Engineer: The target is endoribonuclease L-PSP from Rhizorhabdus wittichii: MISGPGVALENPAGVHAPAGQYSHVATVAAGSELIYFAGQVGARADGELEHGFEAQVRRTFENLFALLEAKGLSPANLVRLNYYLTAVDQAGELRRIRRDYLPDPAPATTALVVQLLDPAWLFEMDAVAVRPLA

The starting antibody Fv, numbered sequentially along each chain, is: VH: DVQLQESGPGLVKPSQSLSLTCSVTGYPTPGYYTLSWIRQFPGNKLEWMGYIRTLGDIFFNPSLKSRFSITRDTSKNQFFLKLNSVTTEDTATYYCTRLELLYEFKEFWGQGTSVTVSS VL: DIQLTQTTSSLSASLGDRVTISCRASQDIKLNLNWYQQKPDGTVKLLIYYTSNLQSGVPSRFTASGSGRDYSLAISNLEQEDIATYFCQQTPSLPWTFGGGTKLEIK

Computed backbone of the complex, before any changes:
Amino acid sequence: MISGPGVALENPAGVHAPAGQYSHVATVAAGSELIYFAGQVGARADGELEHGFEAQVRRTFENLFALLEAKGLSPANLVRLNYYLTAVDQAGELRRIRRDYLPDPAPATTALVVQLLDPAWLFEMDAVAVRPLA
Amino acid sequence: DVQLQESGPGLVKPSQSLSLTCSVTGYPTPGYYTLSWIRQFPGNKLEWMGYIRTLGDIFFNPSLKSRFSITRDTSKNQFFLKLNSVTTEDTATYYCTRLELLYEFKEFWGQGTSVTVSS
Amino acid sequence: DIQLTQTTSSLSASLGDRVTISCRASQDIKLNLNWYQQKPDGTVKLLIYYTSNLQSGVPSRFTASGSGRDYSLAISNLEQEDIATYFCQQTPSLPWTFGGGTKLEIK
């Protein structure tokens, strides 16, 4: 069942409850437009990188949300997020920060620890959103 | 729900600076938002002046050149317009706006404040 | 700068009518067009964003469509509260620009 923002977010019975702010399943109606966003990092509009993990995460969300705004979408249209961390001990801080940016229910999500292309990047995120049928 | 209210002087002399305050009250959402100034000239023409994003990025209408600035005080939920070296061509009604995205694409407008620039 | 032209500066209609207001951009704006309503007392609200999406709280008798350079707002079953001036706006191309407005009067 798809309503409102074009994505149905759910946690089916028989699978453990999500450990945080995300949904196990995101379903998009046939015929909806999918919008893929390139990975965002904590860089300001002038290209300068924010200092420190929290500042980079908040800037990363702001950059994604500026792209959502440009497409006439909101975070309620998010289908999928991927978080790319550089250390395991960043996970708790990310969970705290994302409460300011994500609606309830929140999109299907994966978080990983990886080596990013620039060592100064402490966080990267990519996303998929949906534009519901008119 | 969110309310915006513009405040400031209704009359400013040419060559002086115009300063306006927008106060945001109610229950604004956290996270990403944008704050804008828009003005309407006599004869109804609307002009976007500029905006500031949550983390401080600012974008201006080039027609205002270096005369326009936008700042904010997040602890008071206020943001500000300053327009230097005003002329009678800056006579307008000034509106502030706030776009919120957390739950839906929702834009709030103040009621507008009339500013006359004259000797 | 992208110019938006609303060729009809005012129109008059009866309660219950359907009207259409047009907006033409100086170039393809790829669906990046909003519609605003300004009441006679000066209050302004966003009606439609990104060509056709109604902001919450906007009556369903408002609809909008368009593509490329050509966009329109339609109002069905006109009510007294619809007396207003209607503006189109393009984003995100800076500077953001507005059309000249179409004033709707109900006779």

How does it sit?

Analyst: Every structure and shift in binding here is computed, not measured. VH Tyr32 lies against Glu62, Phe65 and Ala66 of a target helix and hydrogen-bonds to its Glu69. VH Leu55 rests on target Arg58, Arg59 and Glu62. CDR-H3 reaches from target Glu69 to Pro103, while VL Tyr49 and Tyr50 meet the target loop at Gly72.

Engineer: Should VH F59Y be considered a gain-of-binding variant?

Analyst: No, predicted binding is about the same, so it is not kept. In CDR-H2, phenylalanine rests on target Ala45, which tyrosine only grazes. New contacts elsewhere, including a salt bridge from VH Arg53 to target Glu69, bring no net benefit.

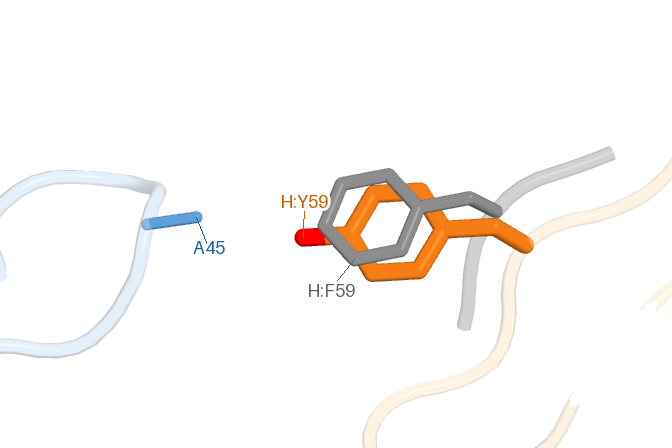
VH F59Y near target Ala45, with the old side chain gray, the new one orange and the target blue. Here and below, any dashes link polar atoms that lie close in one sampled model; some don't hold up in repeat predictions, and the text doesn't count them.

Engineer: Is VH D57F with VH E104N harmful or helpful to the complex?

Analyst: Very harmful in the prediction, so both are dropped. VH Asp57 pairs with target Arg59, while VH Glu104 only brushes target Ser74. The variant has no reliable placement. Losing the salt bridge is a plausible cause, though neither change is isolated.

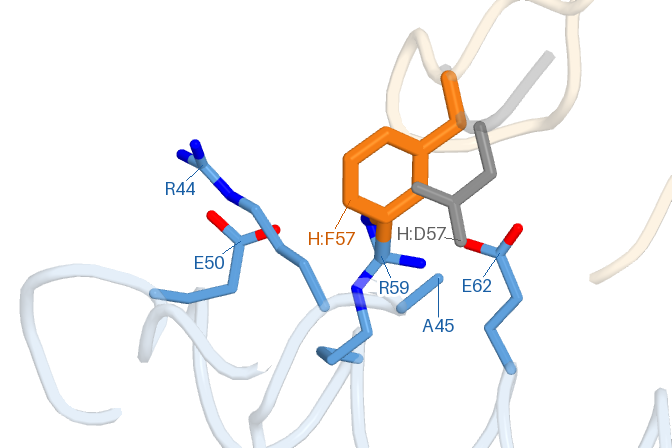
VH D57F with target Arg59 and Glu62.

Engineer: Where does VH E104M stand relative to the best design so far?

Analyst: Level in predicted binding, and not adopted. Either side chain at this CDR-H3 position scarcely reaches target Ser74, suggesting that its charge matters little.

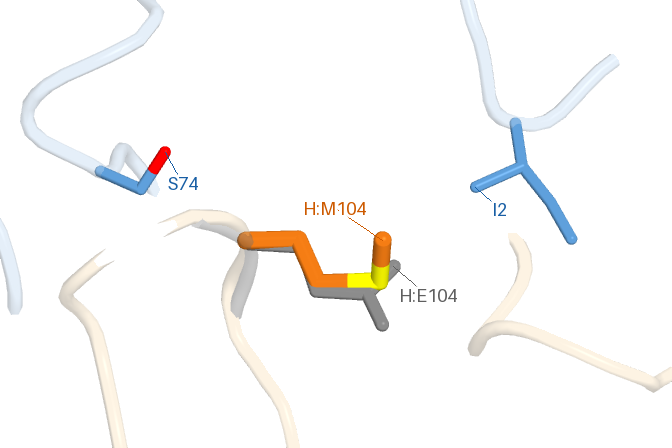
VH E104M with target Ile2 and Ser74.

Engineer: Would VH Y32D with VH F105A make a stronger or weaker binder?

Analyst: Far weaker, by prediction, and neither stays. The changes remove the CDR-H1 ring lying along the target helix and the CDR-H3 ring against target Glu69 and Gly72. No dependable pose emerges, perhaps because small side chains cannot cover that surface.

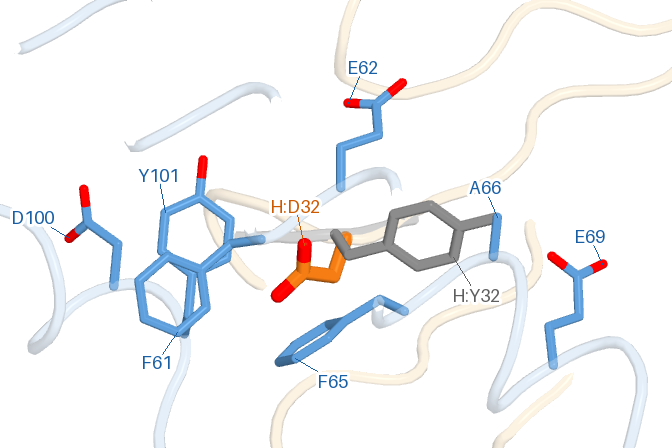
VH Y32D laid onto the earlier pose, with target Glu62, Phe65, Ala66 and Glu69.

Engineer: Tell me whether VH T34R with VL P92K affects binding.

Analyst: It seems to: predicted binding improves, and both carry forward. In CDR-H1, threonine hardly reaches target Glu69, whereas the longer, positive arginine lies against it and forms a salt bridge. In CDR-L3, proline skims target Ala70, and lysine finds no lasting partner. The bridge is the likelier explanation, but this trial cannot separate them.

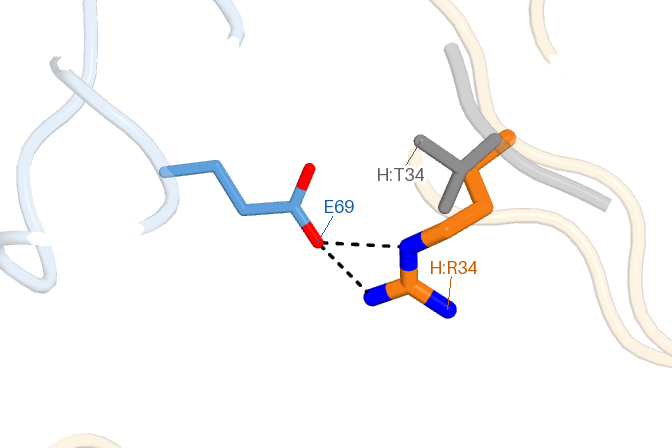
VH T34R with target Glu69.

Engineer: VH L55Y with VL Y49W: keep or toss?

Analyst: Toss; computed binding is far worse. VH Leu55 in CDR-H2 fits against target Arg58, Arg59 and Glu62, and framework VL Tyr49 against target Gly72. Bulkier rings might crowd either site, but the variant's placement is too uncertain to tell.

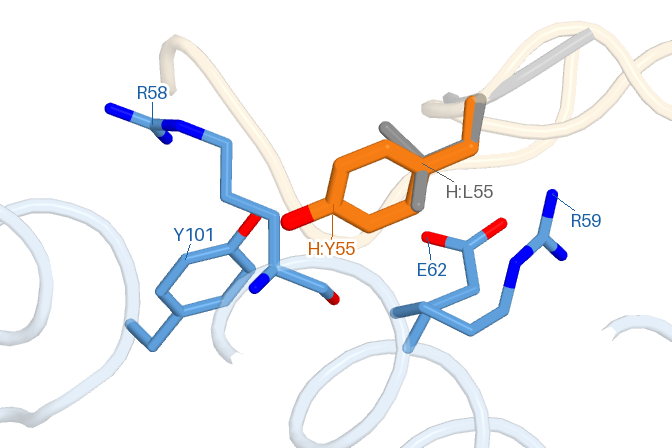
VH L55Y laid onto the earlier pose, with target Arg58, Arg59 and Glu62.

Engineer: Does VH L55D with VL W96Y count as a gain in binding?

Analyst: No, a large loss is predicted, so both go. Aspartate would replace leucine's nonpolar contact with a negative charge near target Glu62. VL Trp96 only grazes target Glu69, though it might support neighbouring loops. Without a trustworthy pose, either could be responsible.

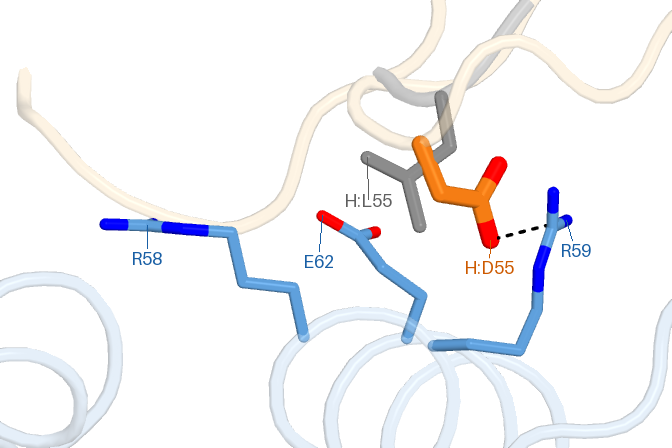
VH L55D with target Arg58, Arg59 and Glu62.

Engineer: Does VH R53Y with VH L55F help or harm?

Analyst: It is predicted to harm greatly, and is discarded. VH Arg53 lightly touches target Glu62 and Ala66, beside VH Leu55's patch. Two rings may be too bulky for this stretch of CDR-H2, but no clear pose shows it.

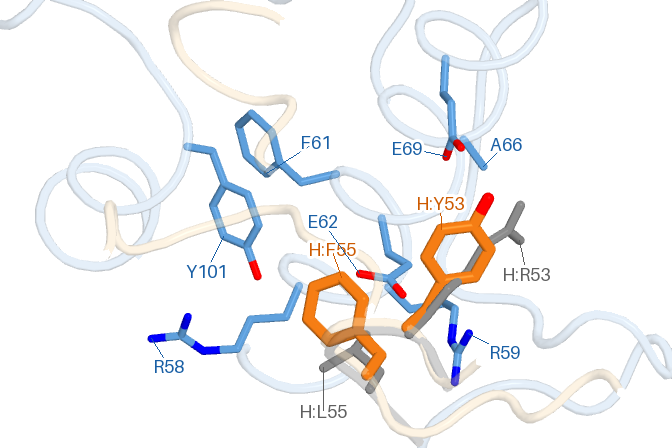
VH R53Y and L55F laid onto the earlier pose, with target Arg58, Arg59, Glu62 and Ala66.

Engineer: Where does VH R34E with VH L102M stand?

Analyst: Far behind the best design so far in modelled binding; neither is kept. Glutamate would turn the salt bridge with target Glu69 into a meeting of like charges. Methionine may also disturb VH Leu102's fit against target Tyr101, Leu102 and Pro103. The new arrangement is unresolved.

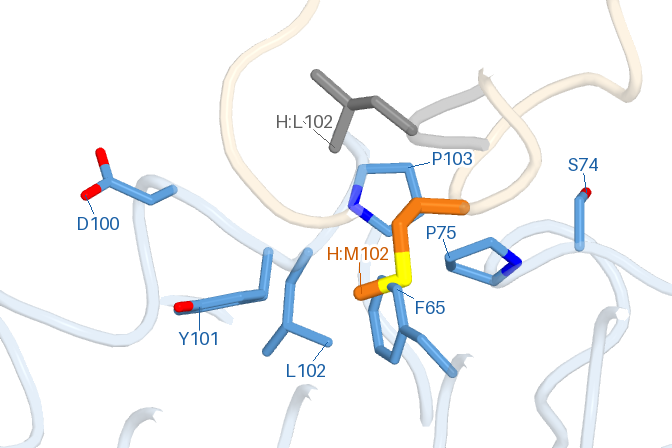
VH L102M laid onto the earlier pose, with target Tyr101, Leu102 and Pro103.

Engineer: With VH Y103N, would you call the binder stronger or weaker?

Analyst: Stronger, as predicted binding goes, and it carries forward. The CDR-H3 tyrosine leans on target Pro103, while the smaller asparagine only skims target Ser74, Ala76, Pro103 and Asp104. These contacts do not explain the gain.

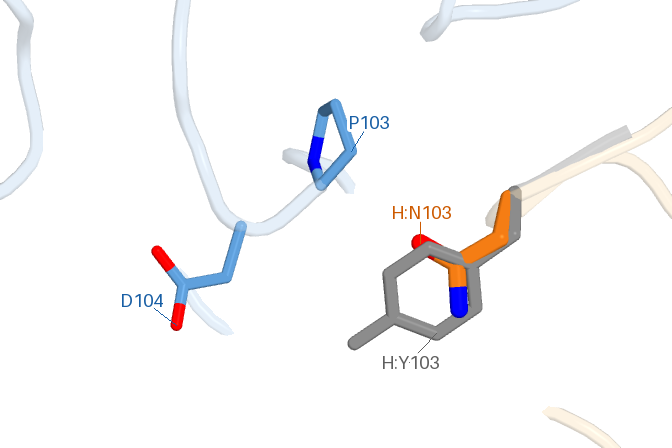
VH Y103N with target Pro103 and Asp104.

Engineer: Does VH R34T with VH F105Y affect binding?

Analyst: It appears to: modelled binding weakens, so neither stays. Threonine gives up the salt bridge to target Glu69, while tyrosine keeps phenylalanine's contacts with target Glu69 and Gly72. That points toward the bridge, although VH Leu101 also loses contact with target Phe65.

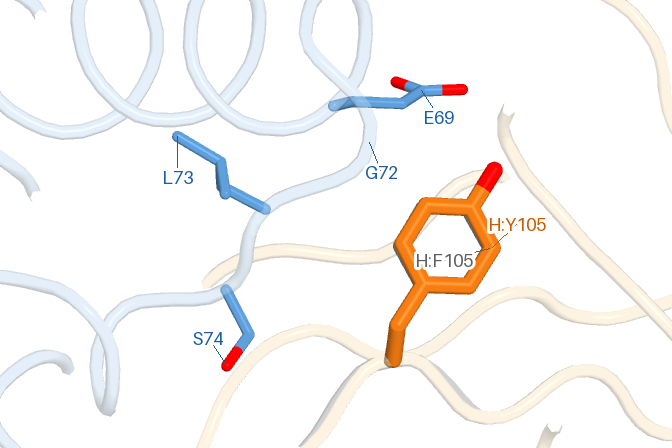
VH F105Y with target Glu69 and Gly72.

Engineer: VH R53K with VH L55F: keep or toss?

Analyst: Toss; expected binding falls sharply. Lysine settles against target Glu62, which arginine only brushes. Phenylalanine keeps target Arg58 and Arg59 and reaches target Glu50, but loses leucine's contact and backbone hydrogen bond with target Glu62. VH Thr54's hydrogen bond to that glutamate also goes, suggesting an unseated loop.

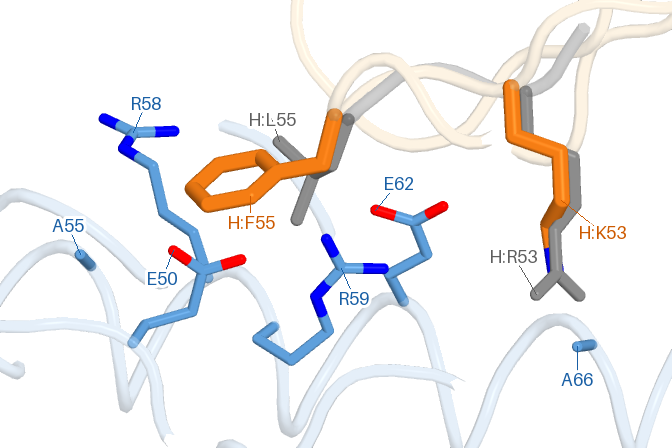
VH R53K and L55F with target Glu50, Arg58, Arg59 and Glu62.

Engineer: Is VH P30R a gain-of-binding variant?

Analyst: No, it is predicted to be neutral, and proline stays. In CDR-H1, arginine keeps the contact with target Asp100 and adds a salt bridge. It also nears the positive target Arg58, and VH Leu55 loses its backbone hydrogen bond, so the effects may cancel.

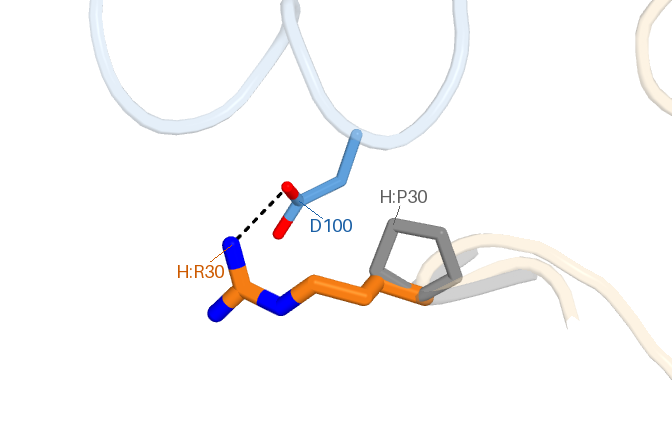
VH P30R with target Asp100.

Engineer: Is VH T54S with VH L102K harmful or helpful?

Analyst: Helpful in the prediction, and both carry forward. Serine preserves threonine's hydrogen bond to target Glu62. VH Leu102 by now makes only glancing contacts, whereas lysine lies along target Asp100, Tyr101 and Leu102 and hydrogen-bonds to the backbone of target Arg99. A positive tip may suit that helix end, outweighing contacts lost elsewhere, but neither change is tested alone.

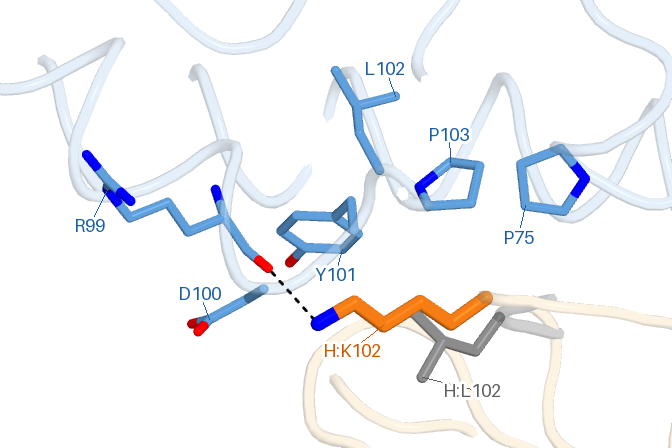
VH L102K with target Arg99, Asp100, Tyr101 and Leu102.

Engineer: Where does VH L55R stand against the best design so far?

Analyst: Far behind in predicted binding, so leucine stays. Arginine would put a long, positive side chain where leucine meets target Arg58, Arg59 and Glu62, and no credible pose results. Together with the aromatic and acidic replacements, this suggests a site suited to moderate size and no charge.

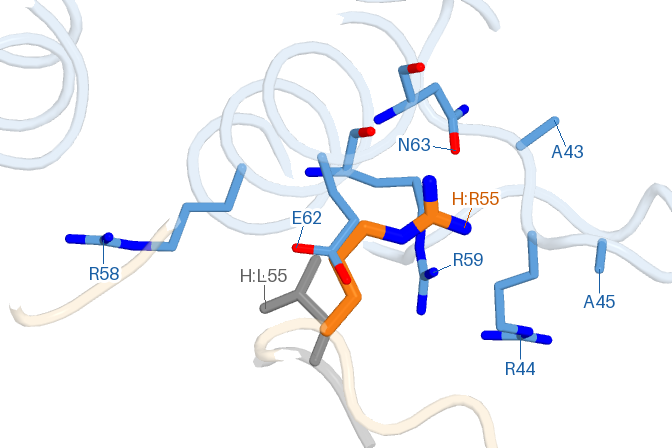
VH L55R laid onto the earlier pose, with target Arg58, Arg59 and Glu62.

Engineer: Would VH L55R with VH D57E be stronger or weaker?

Analyst: Much weaker, by prediction, and both are dropped. Glutamate retains the charge that pairs VH Asp57 with target Arg59, but apparently cannot make up for replacing the leucine. The placement is again uncertain.

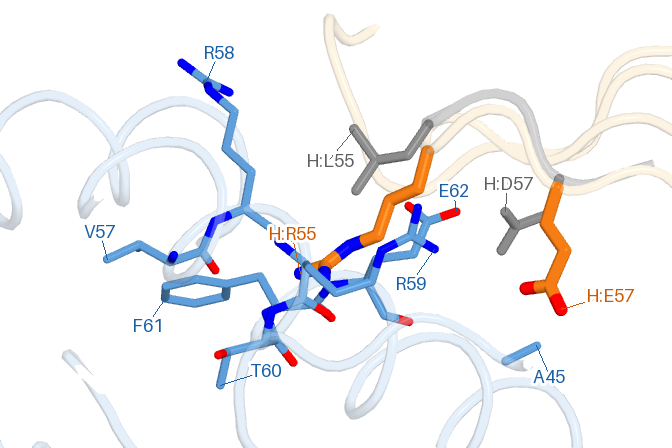
VH L55R and D57E laid onto the earlier pose, with target Arg58, Arg59 and Glu62.

Engineer: Which design is best overall?

Analyst: The one carrying VH T34R, T54S, L102K and Y103N with VL P92K, predicted to bind far better than the start through a confidently modelled interface: VH: DVQLQESGPGLVKPSQSLSLTCSVTGYPTPGYYRLSWIRQFPGNKLEWMGYIRSLGDIFFNPSLKSRFSITRDTSKNQFFLKLNSVTTEDTATYYCTRLELKNEFKEFWGQGTSVTVSS VL: DIQLTQTTSSLSASLGDRVTISCRASQDIKLNLNWYQQKPDGTVKLLIYYTSNLQSGVPSRFTASGSGRDYSLAISNLEQEDIATYFCQQTKSLPWTFGGGTKLEIK

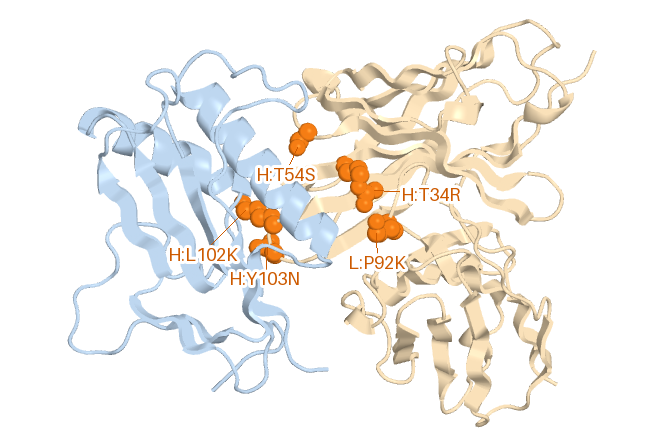
The final complex, with the target pale blue, the binder pale orange and side chains that differ from the start as orange spheres.

Engineer: What does this target want from a binder?

Analyst: The predictions favor complementary partners along its charged helix: VH Arg34 for target Glu69, VH Arg53 and a small hydroxyl side chain at VH 54 for target Glu62, and VH Asp57 for target Arg59. Around these, they favor aliphatic contact from VH Leu55, Leu99 and Leu101, and rings at VH 32 and 105 and VL 49 and 50. Near target Arg99 to Pro103, they favor lysine at VH 102 and asparagine over tyrosine at VH 103. Only the preferences at VH 55 and 103 rest on single changes; the others are inferred from pairs or contacts.

They disfavor rings or charges at VH 55, acidic side chains facing target Glu69, and stripping away the aromatic contacts or the bridge to target Arg59. An extra salt bridge need not improve predicted binding, particularly with a like charge nearby.